# Editing an antibody Fv against a DUF4258 domain-containing protein

The target was a DUF4258 domain-containing protein from the Microgenomates group.

Target sequence: MNNKYGGLIWTDHVLSRMQERDIKQSDVLAAWRNPDSSRYNRSKRNWTYIRDFGKQKIGIIAKKNENNEWIMLSVWLKE

Starting Fv, with each chain numbered sequentially: VH: QVQLQESGPGLVKPSETLSLTCTVSGSSISNFFLHWVRQPPGKGLEGLGVILPSEKAKYNSALMSRVTISKDNSKSQVSLKMSSLTAADTAVYYCARFVPPLPTDVWGQGTTVTVSS VL: DIQMTQSPSSLSASLGDRVTISCSASQGEDTPFNWYQQKPDGTVKLLIYYDDELESGVPSRFSGSGSGTDYTLTISSLQPEDIATYYCQQNRNFLLTFGGGTKLEIK

The predicted pose of the binder on its target:
Amino acid sequence: MNNKYGGLIWTDHVLSRMQERDIKQSDVLAAWRNPDSSRYNRSKRNWTYIRDFGKQKIGIIAKKNENNEWIMLSVWLKE
Amino acid sequence: QVQLQESGPGLVKPSETLSLTCTVSGSSISNFFLHWVRQPPGKGLEGLGVILPSEKAKYNSALMSRVTISKDNSKSQVSLKMSSLTAADTAVYYCARFVPPLPTDVWGQGTTVTVSS
Amino acid sequence: DIQMTQSPSSLSASLGDRVTISCSASQGEDTPFNWYQQKPDGTVKLLIYYDDELESGVPSRFSGSGSGTDYTLTISSLQPEDIATYYCQQNRNFLLTFGGGTKLEIK
Repeated sequence: MNNKYGGLIWTDHVLSRMQERDIKQSDVLAAWRNPDSSRYNRSKRNWTYIRDFGKQKIGIIAKKNENNEWIMLSVWLKE
Repeated sequence: QVQLQESGPGLVKPSETLSLTCTVSGSSISNFFLHWVRQPPGKGLEGLGVILPSEKAKYNSALMSRVTISKDNSKSQVSLKMSSLTAADTAVYYCARFVPPLPTDVWGQGTTVTVSS
Repeated sequence: DIQMTQSPSSLSASLGDRVTISCSASQGEDTPFNWYQQKPDGTVKLLIYYDDELESGVPSRFSGSGSGTDYTLTISSLQPEDIATYYCQQNRNFLLTFGGGTKLEIK
């Protein structure tokens, strides 16, 4: 898994958690590009996106930095 | 280069169903979020609903009983249907696209719909 | 759904004036404020997004500010091309909600 993938920046922490849970970067990128729902946390300036693939849901928390780059802060999977 | 064009009847009678089409050129719509927005004469903009890439639609709660949004990816078209029309539904109707998390970035020119006997 | 209250509904100002337009939302903690300009010909253009970020190509005389559920669009020095109606906007869970609009005219 790469720290830069699909136009996003992925922290080592997020990548480690994804590997532990067998979550693929390509599935997370699909959820990022085509979410089913969104929420914004104003105090943290981050977005929560959820994509429902039917058999599983992927959730994402991401934030835009001052250079207009999107940083993946958290990823989860629910079946 | 993406362009949106609304089309449909200009005049519709009360109690009838409005059908509008938004035709998208310059790109496939499979990954687009597409909105319908209207503006009654002399009044503000009102969002009607959105259709997601999953083809799930979400609606303004005040209108959800009367509004249906659907899409046909092969024709690059998004449709609006609104039932039980009254004169209050007279407005310019716009379609608009955005790609989250970015705000809405492409608007159609709008089509005028008059609801009158 | 979010209810957005925008004030004033109309505003008349002189060239070079500082103009402020206020917007309040019934809920705003989980949705950023955006600002749109609608020219007299009906053309709609994004000005400010994510509360205070200026859209590319928008003059620096436009700015957004605020806190909680109360936000302000400011034009630091009014120009003739700024004659328009201005809307605050939120999209919670992808649904669009607009303020009632502020029609700006030159004195």

All structures here were modeled, so every effect on binding is a prediction rather than a measurement.

## 1. VL Y49Q

The VL Y49Q mutant was predicted to perform on par with the reference, the best design so far, which at this stage was the starting Fv. Tyrosine and glutamine at this framework position both only grazed target K64, suggesting that the ring contributed little. Neighboring VL Y50 lost contact with target W70 at no evident cost. The edit was not kept.

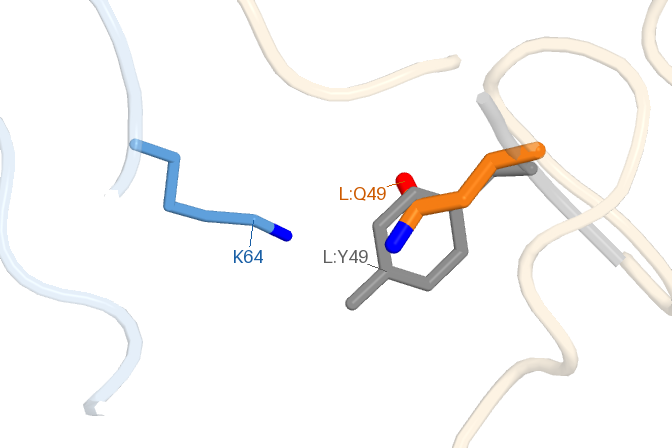
VL Y49Q beside target K64, with the old side chain gray, the new one orange and target residues blue. Each close-up shows one of several predicted models, with close polar atoms joined by dashes; the text counts only contacts that most of the models share.

## 2. VH P101Y

Given VH P101Y, the mutant was expected to fall short of the reference in binding. The CDR-H3 proline had nestled against target W32, W47 and W70. The tyrosine mutant could not be placed reliably, so its contacts were unknown. A large ring may not have fitted among the tryptophans, and the loop may have needed proline's rigidity. Proline was retained.

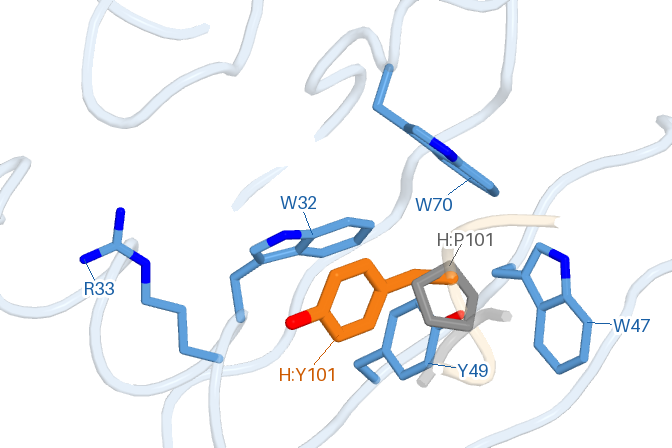
VH P101Y with target W32, R33, W47, Y49 and W70.

## 3. VH S54I

The VH S54I mutant bound about as well as the reference in the prediction. In CDR-H2, serine had hydrogen-bonded to target D36, whereas isoleucine rested against target N34. Elsewhere, VL D30 gained packing on target R39. The new packing may have offset the lost bond, or that bond may have been worth little. The reference was unchanged.

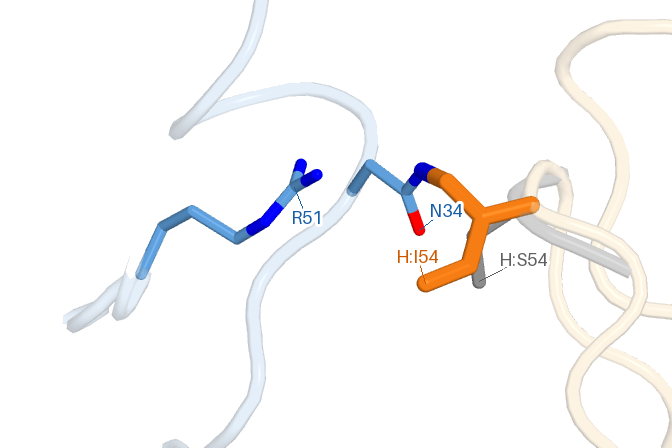
VH S54I with target N34 and R51, the old binder superimposed on the new pose.

## 4. VH P101V

The VH P101V mutant lost predicted affinity. Valine touched the same target tryptophans as proline and also reached target Y49, but VL Y50 separated from target W70, and VL E53 lost its salt bridge to target K64. Since a compact replacement had now fallen short as well as a bulky one, proline's shape or its restraint of the backbone probably mattered. The edit was discarded.

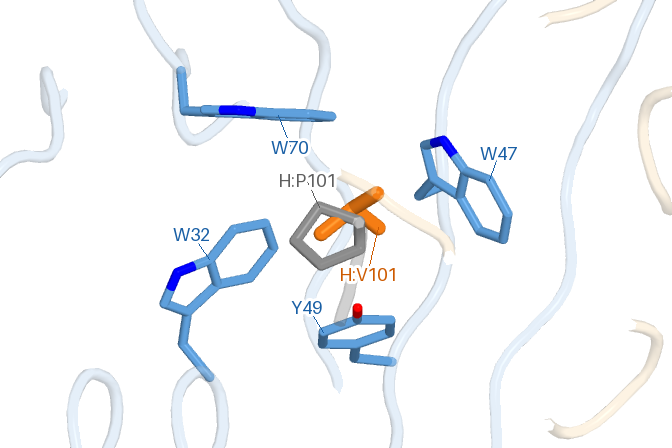
VH P101V among target W32, W47, Y49 and W70.

## 5. VL F94L

With VL F94L, predicted binding suffered. The CDR-L3 phenylalanine had lain along target P35, D36, S37 and S38, and the leucine mutant gave no dependable model of the complex. Leucine is also hydrophobic, but it probably could not cover this stretch as a flat ring did. Phenylalanine stayed.

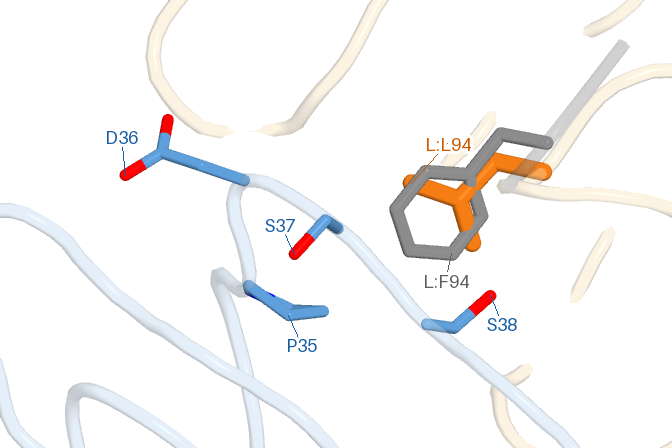
VL F94L with target P35, D36, S37 and S38.

## 6. VH P100A

Against the target, the VH P100A mutant was computed to match the reference. Alanine packed against target Y49, as proline had. A methyl group apparently sufficed at this CDR-H3 position, in contrast to the demands of neighboring VH P101. The edit was not carried forward.

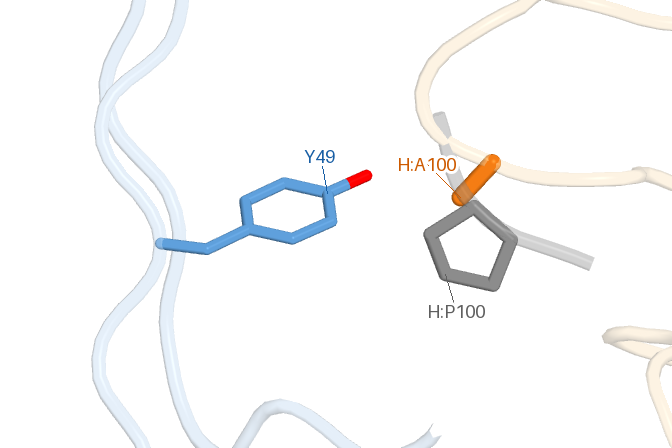
VH P100A against target Y49.

## 7. VH S54D

Given VH S54D, the mutant was expected to surpass the reference in binding. Aspartate gave up serine's hydrogen bond to target D36, but packed against target N34, hydrogen-bonded to it and formed a salt bridge with target R51. Isoleucine had also reached that asparagine without benefit, so the gain probably came from the carboxylate's polar interactions. This mutant became the reference.

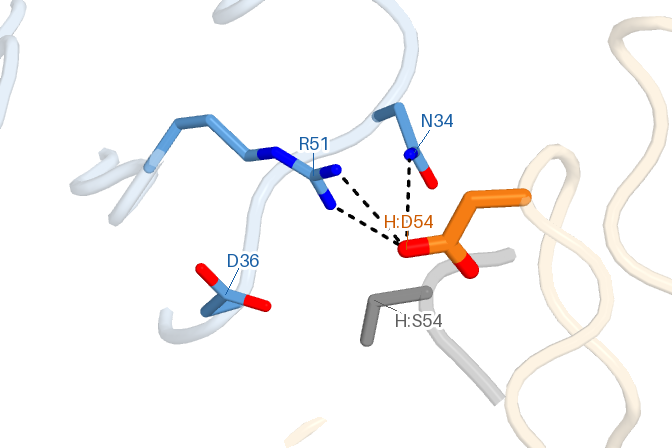
VH S54D with target N34, D36 and R51.

## 8. VH L52K

Added to VH S54D, the VH L52K edit led to stronger predicted binding. In the reference, this CDR-H2 leucine only brushed target N34 and P35. Lysine instead formed a salt bridge with target D36, and this pairing of opposite charges plausibly explained the improvement. VH D54 lost its bridge to target R51, which suggested that this contact was dispensable once lysine was present. The VH L52K/S54D mutant became the reference.

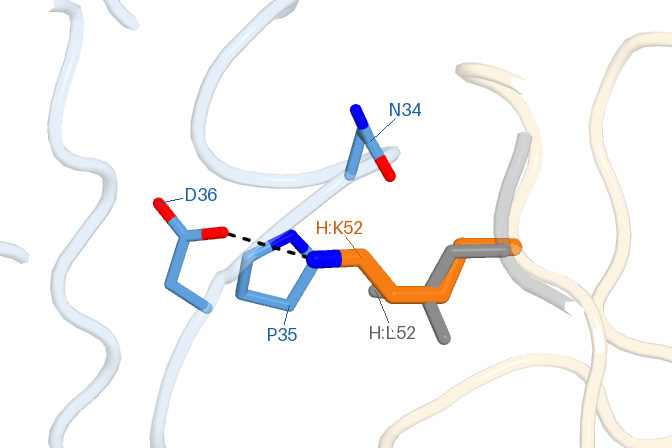
VH L52K with target N34, P35 and D36.

## 9. VL P32L

The VL P32L mutant lost a great deal of predicted affinity. Like the CDR-L1 proline, leucine lay against target Y40 and W47, but contacts disappeared elsewhere: VH P101 with target Y49, VL Y50 with target W70, and the salt bridge from VL D52 to target R45. The longer, more flexible residue may have altered the loop or shifted the Fv on the target. The edit was rejected.

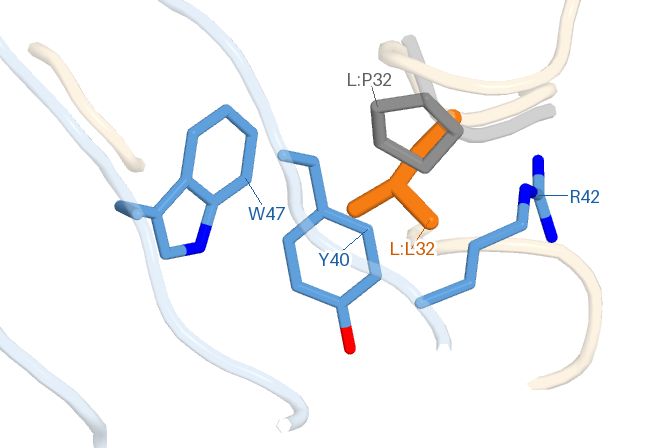
VL P32L with target Y40, R42 and W47.

## 10. VH L102E

With VH L102E, predicted binding was essentially unaffected. The CDR-H3 leucine had scarcely reached target W70, whereas glutamate hydrogen-bonded to it and formed a salt bridge with target K64. VH K52 also gained a hydrogen bond to the backbone of target P35.

However, VL E53 lost its own bridge to target K64, and packing was lost between VH P100 and target Y49 and between VL Y50 and target W70. The target lysine had changed partners, and gains and losses seemed to cancel. Leucine was retained.

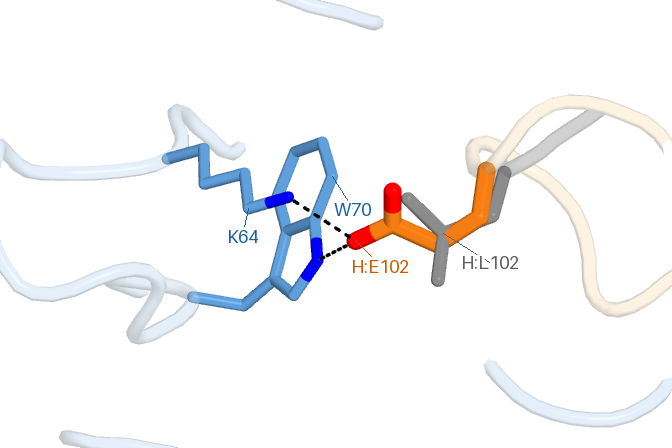
VH L102E with target K64 and W70.

## 11. VL D30N

The VL D30N mutant was predicted to perform on par with the reference. In CDR-L1, both residues packed against target R39 and made a backbone-to-backbone hydrogen bond with target Y40. The aspartate's salt bridge to that arginine, seen in the starting Fv, was already absent from the reference, which may explain why removing the charge made little difference. The edit was not kept.

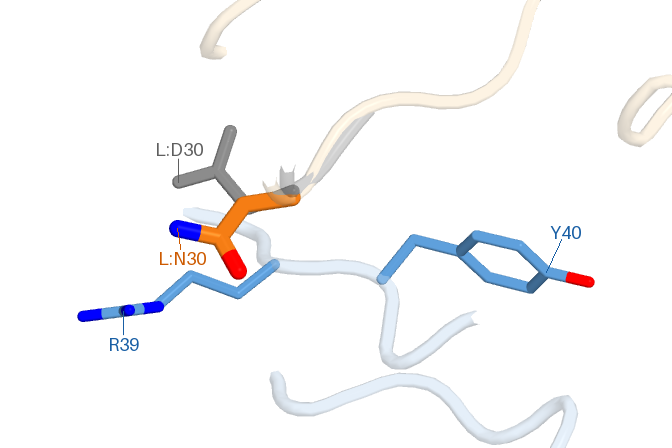
VL D30N with target R39 and Y40.

## 12. VL Y50W

Given VL Y50W, the mutant was expected to equal the reference in binding. Both CDR-L2 aromatics lay against target W47, K64 and W70, so the larger ring found no new partner. VH K52 gained a hydrogen bond to the backbone of target P35, while VH P100 left target Y49 and VL E53 lost its bridge to target K64. Either ring appeared adequate, and tyrosine stayed.

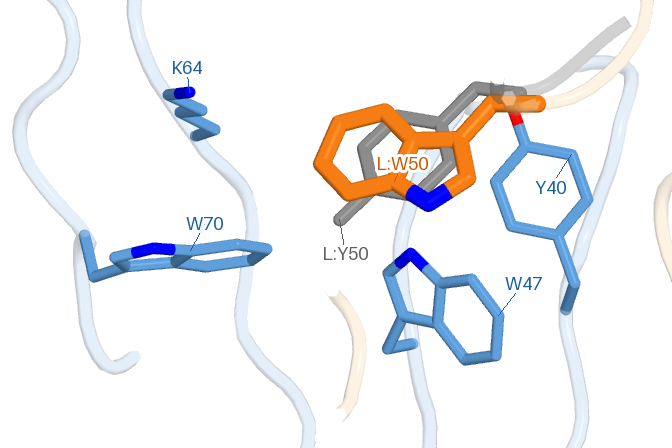
VL Y50W with target Y40, W47, K64 and W70.

## 13. VL T31S

In the prediction, the VL T31S mutant bound about as well as the reference. This CDR-L1 position hydrogen-bonded to target R42 through its backbone, before and after the edit. Threonine's extra methyl group therefore seemed unimportant. The reference was unchanged.

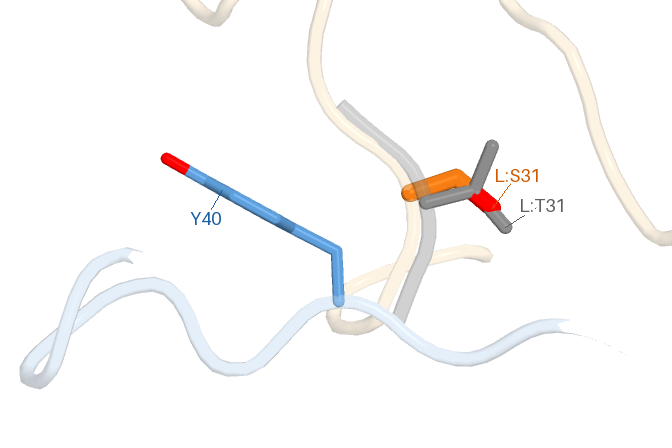
VL T31S near target Y40.

## 14. VL E29L

The VL E29L mutant kept its predicted affinity. Here too, the CDR-L1 backbone made the hydrogen bond to target R42, and the bond survived the exchange of an acidic side chain for a hydrophobic one. The side chain probably played little part in recognition. The edit was not adopted.

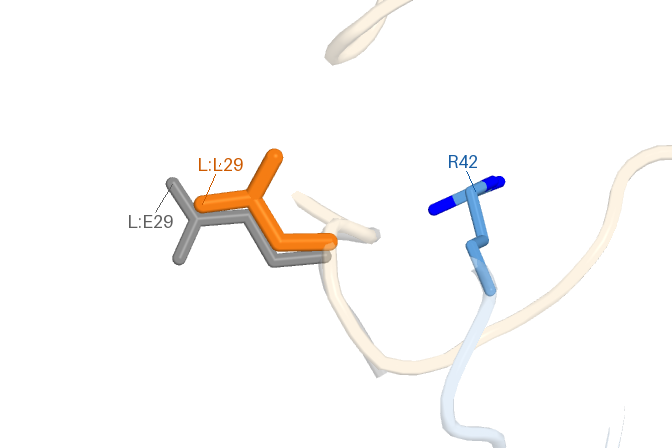
VL E29L with target R42.

## 15. VH P53A

With VH P53A, predicted binding was largely unchanged. The CDR-H2 proline had packed against target N34, whereas alanine hydrogen-bonded to it through the backbone. VH K52 gained a bond to the backbone of target P35, but VH F33 lost its packing on that residue. The hydrogen bonds apparently compensated for the lost packing, and the edit was not kept.

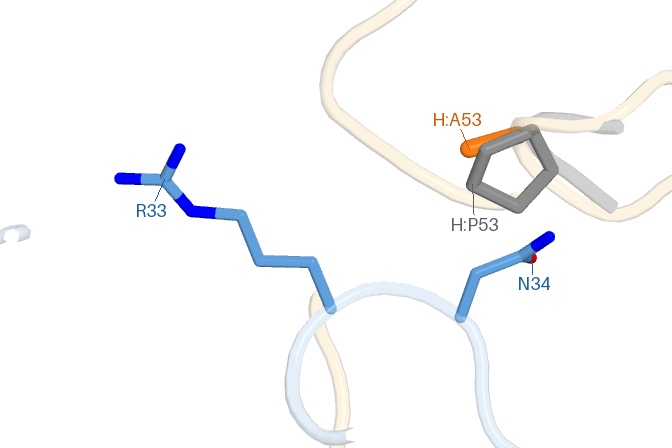
VH P53A with target R33 and N34.

## What the predictions favored for this target

The best design overall was VH L52K/S54D. It was predicted to bind far better than the starting Fv, although its modeled interface was only moderately certain.

Final Fv: VH: QVQLQESGPGLVKPSETLSLTCTVSGSSISNFFLHWVRQPPGKGLEGLGVIKPDEKAKYNSALMSRVTISKDNSKSQVSLKMSSLTAADTAVYYCARFVPPLPTDVWGQGTTVTVSS VL: DIQMTQSPSSLSASLGDRVTISCSASQGEDTPFNWYQQKPDGTVKLLIYYDDELESGVPSRFSGSGSGTDYTLTISSLQPEDIATYYCQQNRNFLLTFGGGTKLEIK

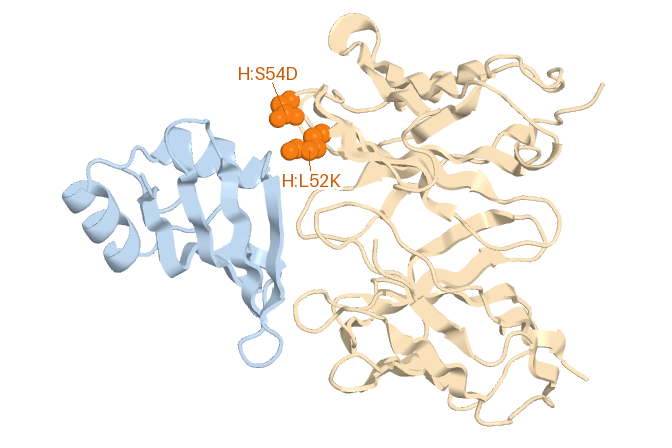
The final complex, with the target pale blue, the binder pale orange and the side chains of VH L52K/S54D as orange spheres.

The predictions favored polar and charged partners for target N34 and D36. Aspartate at VH 54 hydrogen-bonded to the former, despite lying near the latter's like charge, and lysine at VH 52 paired with the latter. Lysine was tested only alongside that aspartate.

On the target's aromatic surface, they favored proline at VH 101, against W32, W47, Y49 and W70, and at VL 32, against Y40 and W47. They also favored phenylalanine at VL 94, along target P35 to S38. VL 50 accepted either tyrosine or tryptophan.

Target R42 was held by the CDR-L1 backbone, VL D51 and VL Y71, while VL D52 and VL E53 paired with target R45, and VL E53 also with target K64. These acids and VL Y71 were never edited, so their importance could only be inferred from contacts. The substitutions tried at VL 29, 30, 31 and 49 and at VH 53 and 100 were tolerated, and another acid directed at target K64 brought no net gain.

The edits to avoid, by these predictions, were tyrosine or valine at VH 101, leucine at VL 94 and, above all, leucine at VL 32. At these positions, hydrophobicity alone appeared to be no substitute for shape.